Researcher: The site on chemotaxis protein deaminase CheD1, from Bacillota, mixes exposed hydrophobic side chains with charged ones across its strands and loops. A binder has to cover the greasy parts while accommodating charges that would otherwise sit in water. How does a 94-residue minibinder manage both?

The target sequence is: MKKVIGIGEMAISNNHNDTIKTFALGSCVGITAYSPLQKVGGIIHIALPRPARIEDANKRYCYYATTGVPYFIHQFSRKYGCAENELVIRIFGGANSTRQNDTFNVGKRNLEIIQHILNDLNLKIRYAEIGETVSRTIELEVGSGDINIWHQKMII

The starting binder is: SIIREYKEWIIRRLMAGDEVRVFFALSYRSLAELLDQLEIRGFELTLEFDEDYGFYVIKGISPEGKESSLYFLGFTAEDMRRLMREFRRERRRR

Modelled complex:
């Protein structure tokens, strides 16, 4: 079954016939986690580093790196029994703006905080395709752990 | 193409009454074409500003009466004016 997630969403599957896809990682960051031992894989699509309001953190916790990344990782152990240290972690996205004088640097800020959070969780990043000025679409094949990737030129 | 597949996915989510969020990954022309396709399918579209979250949103009511929302993350008032100009241009090409 093909599962598609959007911004601030996540999916995890243990069905080897499943694929999980997310479109259009510009400044957003896609994080994939995969257990090769149990063939459980997932993607979370992070939009922003941290929530501005506490009520938003409670409602849209997959939207933000500070709430979403720990939640995503913990679901592997809590729901699927995967030891968190067996997970293969890959990150994609966090592109730079093509606008001159962009002071927000959302892509860079997302990447910095995600790397910090993963380090705090004692998780090493196996692979990263990040930054630059491209939009990325990724698809995880749950049966193999393989990731398909597409690139689009960012226009904005 | 990936862009066509993405737009088709967005349309399906909105037809189902879900909310969808977009960032700066689609051009103004692609977004305008998306809005045009929704209107052709019978959606009633209204542009609003969501003051609670600080985002522009296009709310749609499907022909079946399902309410859905398309949020535009990081879009300024000028970005939305440009999008609506492109949308009006698409409507004239019908």
């Amino acid at each position: 079954m093909k599962k598609v997630i959007g911004i601030g969403e996540m999916a995890i599957s243990n069905n080897h016939n499943d694929t999980i896809k997310t479109f259009a990682l510009g400044s957003c960051v896609g994080i994939t986690a995969y257990s090769p031992l149990q063939k459980v894989g997932g993607i979370i699509h992070i939009a922003l580093p941290r929530p501005a309001r506490i009520e938003d953190a409670n409602k849209r916790y997959c939207y933000y790196a500070t709430t979403g990344v720990p939640y995503f990782i913990h679901q592997f152990s809590r729901k699927y029994g995967c030891a968190e240290n067996e997970l293969v972690i890959r990150i994609f996205g966090g592109a730079n703006s093509t606008r001159q004088n962009d002071t927000f640097n959302v892509g860079k800020r997302n990447l910095e905080i995600i790397q910090h959070i993963l380090n705090d969780l004692n998780l090493k990043i196996r692979y990263a395709e990040i930054g630059e000025t491209v939009s990325r679409t990724i698809e995880l094949e749950v049966g193999s752990g393989d990731i398909n990737i597409w690139h689009q030129k960012m226009i904005i | 193409s990936i862009i066509r597949e993405y737009k088709e996915w967005i349309i399906r989510r909105l037809m189902a009454g879900d909310e969808v969020r977009v960032f700066f990954a689609l051009s103004y022309r692609s977004l305008a074409e998306l809005l045009d396709q929704l209107e052709i399918r019978g959606f009633e579209l209204t542009l609003e500003f969501d003051e609670d979250y600080g985002f522009y949103v296009i709310k749609g009511i499907s022909p079946e009466g399902k309410e859905s929302s398309l949020y535009f993350l990081g879009f300024t008032a000028e970005d939305m004016r440009r999008l609506m100009r492109e949308f009006r241009r698409e409507r004239r090409r019908r």

Modeller: Every structure and binding outcome here is computed, with no experiment behind it. In the starting model, the binder's first helix lies across the target's strands, while its first strand, several loops and third helix supply the other contacts. Each variant makes one swap in the best design so far.

Researcher: Might the variant with leucine in place of the binder's Ile3 be expected to bind more poorly?

Modeller: No, predicted binding is similar. Ile3, in the first helix, rests against target Gln152, whereas leucine makes no lasting contact. That touch seems to contribute little, and the starting design stays.

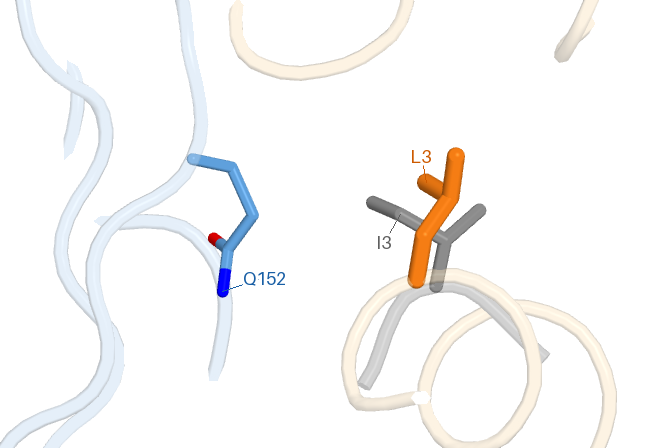
Leucine in place of binder Ile3 near target Gln152, with the old side chain gray, the new one orange and target residues blue. The close-ups each come from a single predicted structure, whose polar contacts are dashed; the discussion ignores those that don't recur across predictions.

Researcher: Briefly, what does glutamine in place of Tyr53 do to binding?

Modeller: It has essentially no predicted effect. This binder loop tyrosine lies against target Arg60, which glutamine only grazes. An aromatic ring can pair well with arginine, but here the pairing appears dispensable. Tyr53 stays.

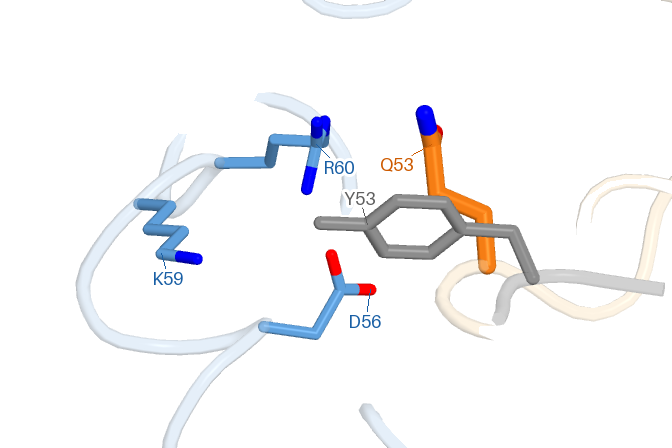
Glutamine in place of binder Tyr53, with target Asp56, Lys59 and Arg60.

Researcher: With asparagine in place of Arg13, does binding go down?

Modeller: Yes, predicted binding drops sharply. Arg13 reaches from the binder's first helix to form a salt bridge with target Glu9. Asparagine is shorter and neutral, so losing that bridge is a likely cause, though the variant's placement on the target is too uncertain to describe its contacts. Arginine is kept.

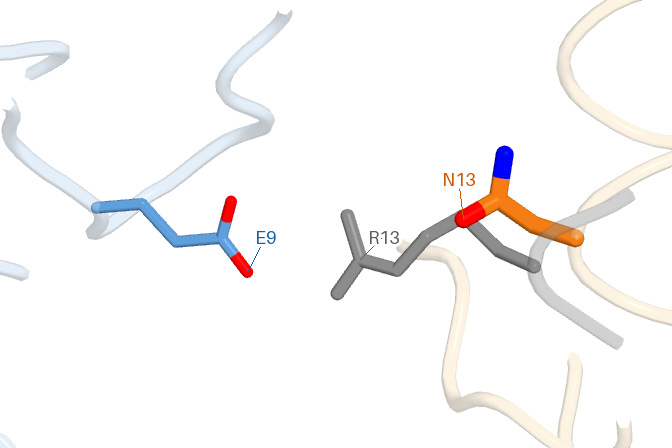
Asparagine in place of binder Arg13, with target Glu9.

Researcher: How does threonine in place of Arg21 fare against the best design so far?

Modeller: It fares better in the prediction. Arg21, on the binder's first strand, contacts target Tyr63 but puts its positive charge close to target Arg60. Threonine keeps the Tyr63 contact, adds a hydrogen bond to it and also meets target Ile7. Relief of repulsion and a closer fit probably both help, even though binder Phe23 loses contact with target Cys28. Thr21 is carried forward.

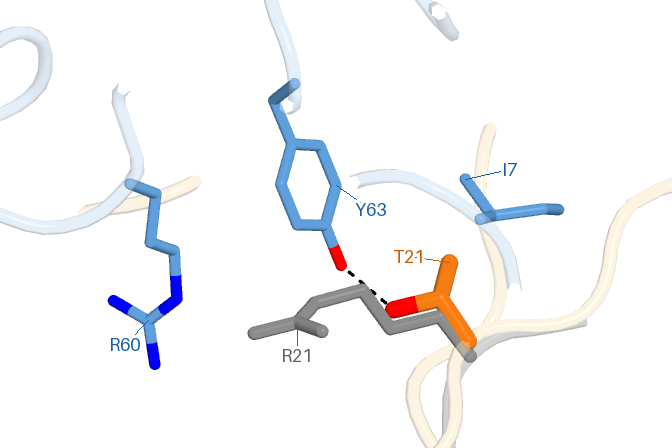
Threonine in place of binder Arg21, with target Ile7, Arg60 and Tyr63.

Researcher: Would tryptophan in place of Tyr6 make a stronger or a weaker candidate?

Modeller: A weaker one, as modelled. From the binder's first helix, either ring sits against target Phe23 and Ala24, so the contacts don't explain the loss. Tyr6 remains.

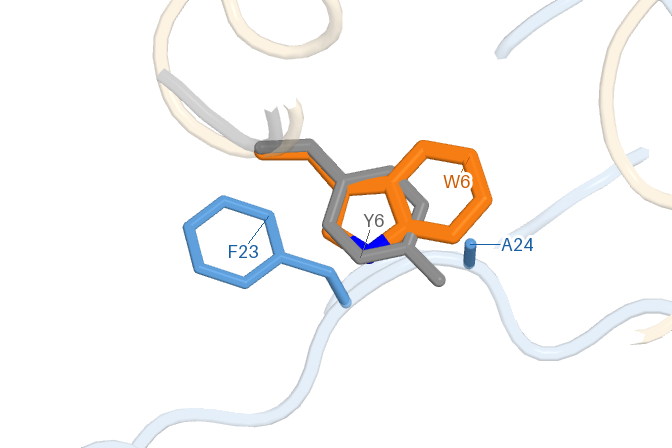
Tryptophan in place of binder Tyr6, with target Phe23 and Ala24.

Researcher: How does glutamine in place of Ile3 compare in affinity with the best design so far?

Modeller: The predicted affinity matches closely. The binder's isoleucine leans on target Gln152, while glutamine only brushes that residue and target Ile155. A polar side chain seems acceptable here, but it brings no advantage and isn't adopted.

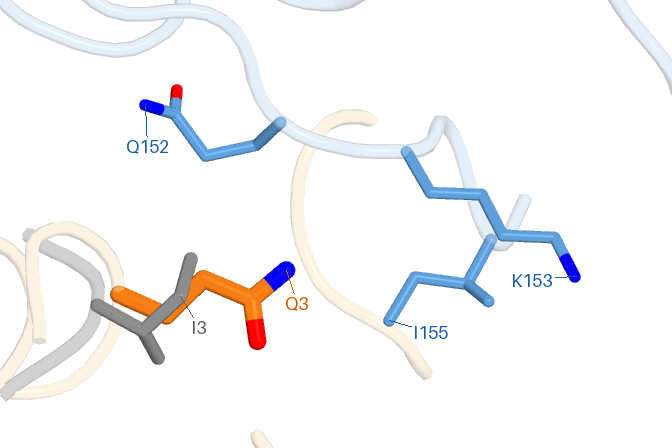
Glutamine in place of binder Ile3, with target Gln152, Lys153 and Ile155.

Researcher: Might serine in place of the binder's own Phe23 be expected to weaken binding?

Modeller: No, it is expected to bind far better. The phenylalanine, in a binder loop, presses against target Ser27. Serine makes only glancing contact with target Ile7 and Ala24, but elsewhere binder Tyr28 now meets target Ile156. Since serine itself touches so little, my inference is that removing the bulky ring lets the surrounding binder settle more comfortably. Ser23 joins Thr21 in the best design so far.

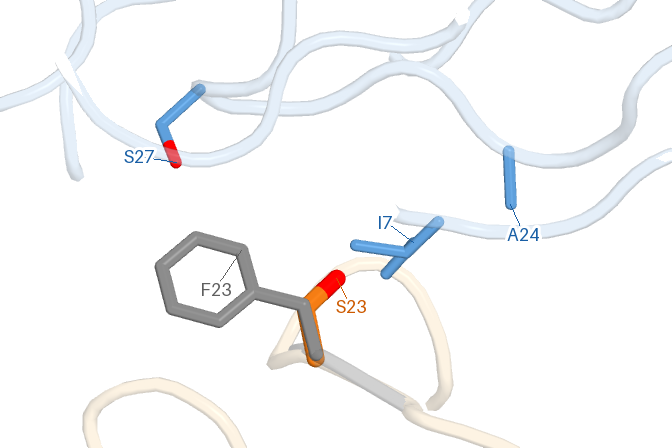
Serine in place of binder Phe23, with target Ile7, Ala24 and Ser27.

Researcher: On that background, what does tryptophan in place of Tyr6 do to binding?

Modeller: It again impairs predicted binding. The binder's tyrosine contacts target Phe23 and Ala24, and this time tryptophan retains only Phe23. Losing Ala24 can't be the whole reason, because tryptophan also does worse when that contact survives. The larger ring may simply fit this surface less well. Tyrosine stays.

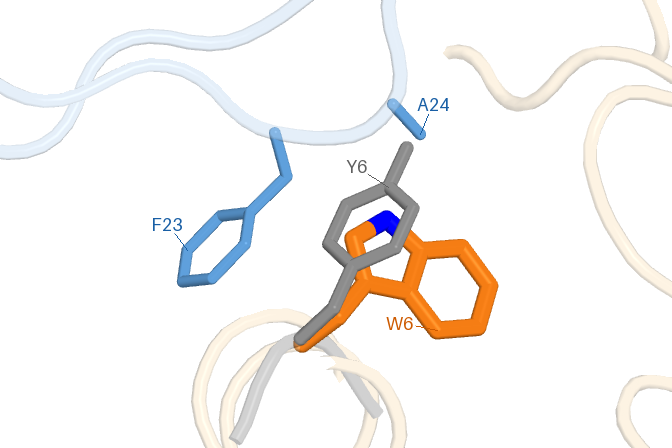
Tryptophan in place of binder Tyr6, with target Phe23 and Ala24.

Researcher: With valine in place of Glu78, does binding fall?

Modeller: No, it stays level in the prediction. Neither side chain at this position in the binder's third helix keeps in touch with the target. Binder Tyr53 picks up a contact with target Tyr63, without evident benefit, so Glu78 is retained.

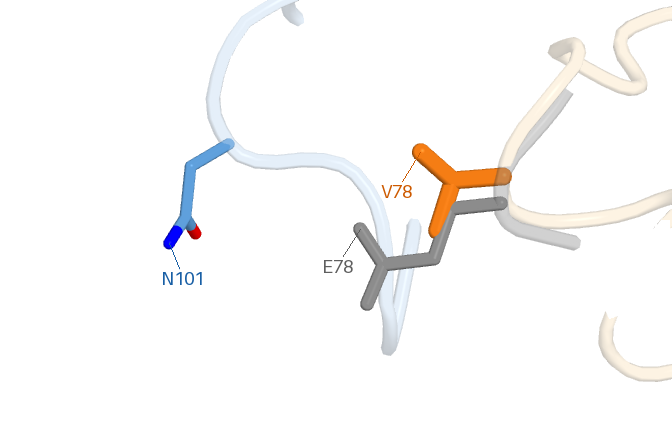
Valine in place of binder Glu78, with target Asn101.

Researcher: How does arginine in place of Tyr28 fare against the best design so far?

Modeller: About equally, as computed. Tyr28, in the binder's second helix, lies against target Ile156, and arginine finds no stable partner. Giving up that contact costs little, which suggests it is not the main source of the gain with Ser23. The design keeps Tyr28.

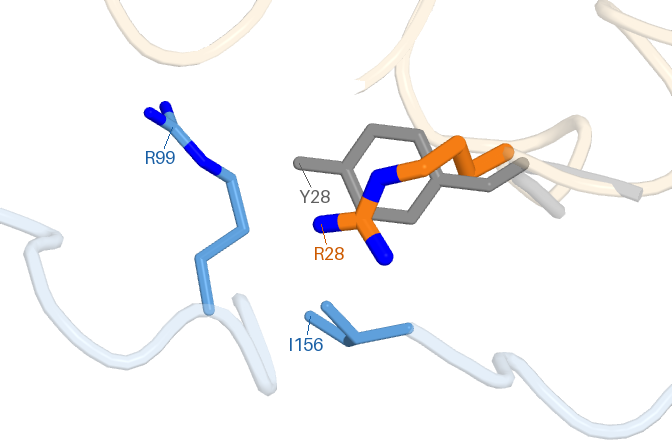
Arginine in place of binder Tyr28, with target Arg99 and Ile156.

Researcher: Would methionine in place of Phe55 give a stronger or a weaker binder?

Modeller: Neither; the two are predicted to be equivalent. On the binder's third strand, phenylalanine contacts target Leu48, while methionine contacts target Tyr63. This looks like an even trade of hydrophobic contacts, and the swap isn't kept.

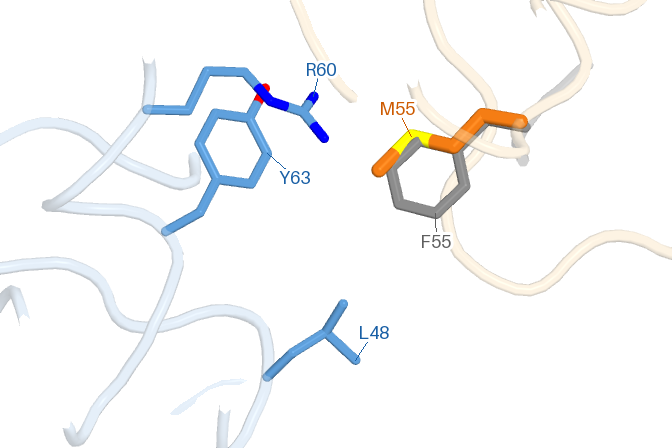
Methionine in place of binder Phe55, with target Leu48, Arg60 and Tyr63.

Researcher: How does the affinity with isoleucine in place of Tyr6 compare with the best design so far?

Modeller: It is predicted to fall far short. Isoleucine still reaches target Phe23 but no longer target Ala24. Nearby in the helix, binder Ile2 loses target Phe23 and binder Ile3 loses target Gln152, while a new contact between binder Ser27 and target Ile155 doesn't compensate. With both a larger ring and a shorter, branched side chain doing worse, tyrosine's size and shape seem to help seat this helix. It stays.

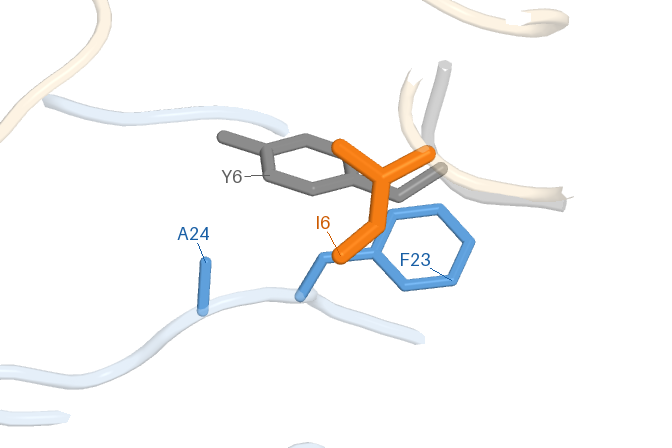
Isoleucine in place of binder Tyr6, with target Phe23 and Ala24.

Researcher: Might the variant with tyrosine in place of Arg13 bind more poorly?

Modeller: Yes, much poorer binding is expected. The binder's tyrosine only skims target Val4 and Glu9, and the salt bridge to Glu9 is gone. A small neutral residue and a large one both do badly here, which points to a need for positive charge with enough reach. Arg13 is retained.

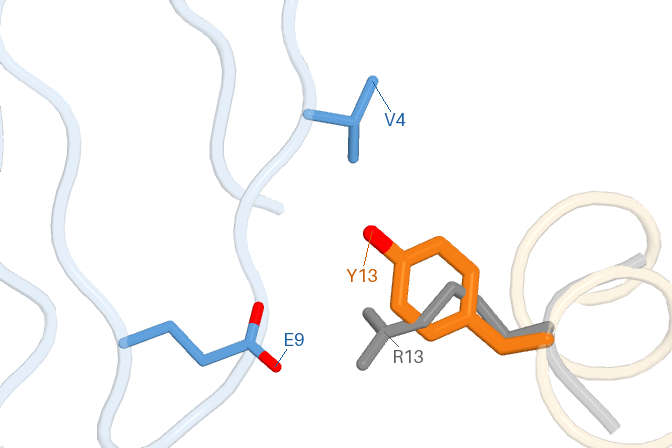
Tyrosine in place of binder Arg13, with target Val4 and Glu9.

Researcher: Briefly, how does glutamate in place of Phe55 affect binding?

Modeller: It improves predicted binding. The binder gives up phenylalanine's contact with target Leu48 and gains a salt bridge from glutamate to target Arg60. Since methionine also leaves Leu48 yet brings no gain, the negative charge is the likely benefit. It echoes Thr21, which removes a positive charge near the same target arginine. Glu55 is carried forward.

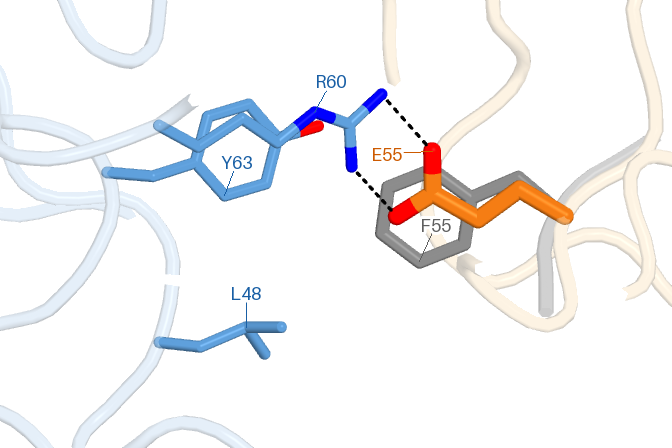
Glutamate in place of binder Phe55, with target Leu48, Arg60 and Tyr63.

Researcher: With glutamate in place of Ile3, does binding go down?

Modeller: No, computed binding holds level. The binder isoleucine's contact with target Gln152 dwindles to a light touch with glutamate. Hydrophobic, neutral polar and acidic replacements all behave alike here, so the position seems permissive. Ile3 stays.

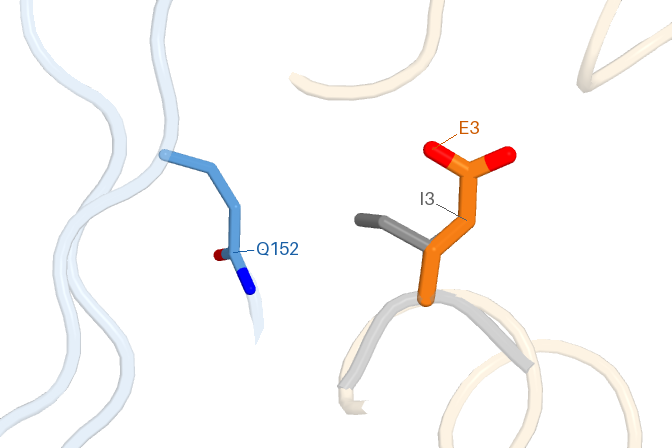
Glutamate in place of binder Ile3, with target Gln152.

Researcher: Which design ranks best overall?

Modeller: The one combining threonine in place of Arg21, serine in place of Phe23 and glutamate in place of Phe55. It is predicted to bind far better than the start, and its interface is modelled with confidence.

Its sequence is: SIIREYKEWIIRRLMAGDEVTVSFALSYRSLAELLDQLEIRGFELTLEFDEDYGEYVIKGISPEGKESSLYFLGFTAEDMRRLMREFRRERRRR

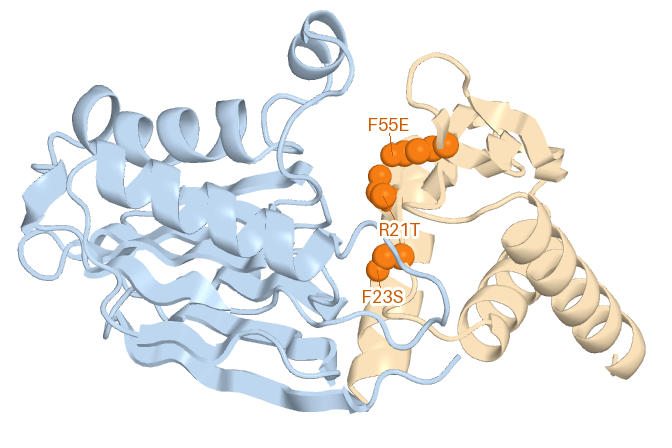
The whole final complex, with the target pale blue, the binder pale orange and the changed side chains, Thr21, Ser23 and Glu55, as orange spheres.

Researcher: What does this target want from a binder, then?

Modeller: The predictions favor a first helix with tyrosine at position 6, against target Phe23 and Ala24, and arginine at 13, paired with target Glu9. Binder Ile2 and Trp9 add hydrophobic contacts, and binder Glu5 bridges to target Lys2 and Lys21, though no variant tests those positions.

Around target Arg60, they favor opposite charge: binder Glu55 forms a salt bridge to it, as does binder Glu19 in the final model. Binder Asp52 and Asp79, also untested, pair similarly with target Arg53 and Arg99. Small hydroxyl-bearing side chains suit binder positions 21 and 23, with threonine hydrogen bonding to target Tyr63 and serine apparently leaving room. Binder positions 3, 28, 53 and 78 tolerate the swaps tried.

The predictions argue against a positive charge beside target Arg60, a bulky ring at binder position 23, a larger or a branched aliphatic replacement for binder Tyr6, and a neutral residue in place of binder Arg13.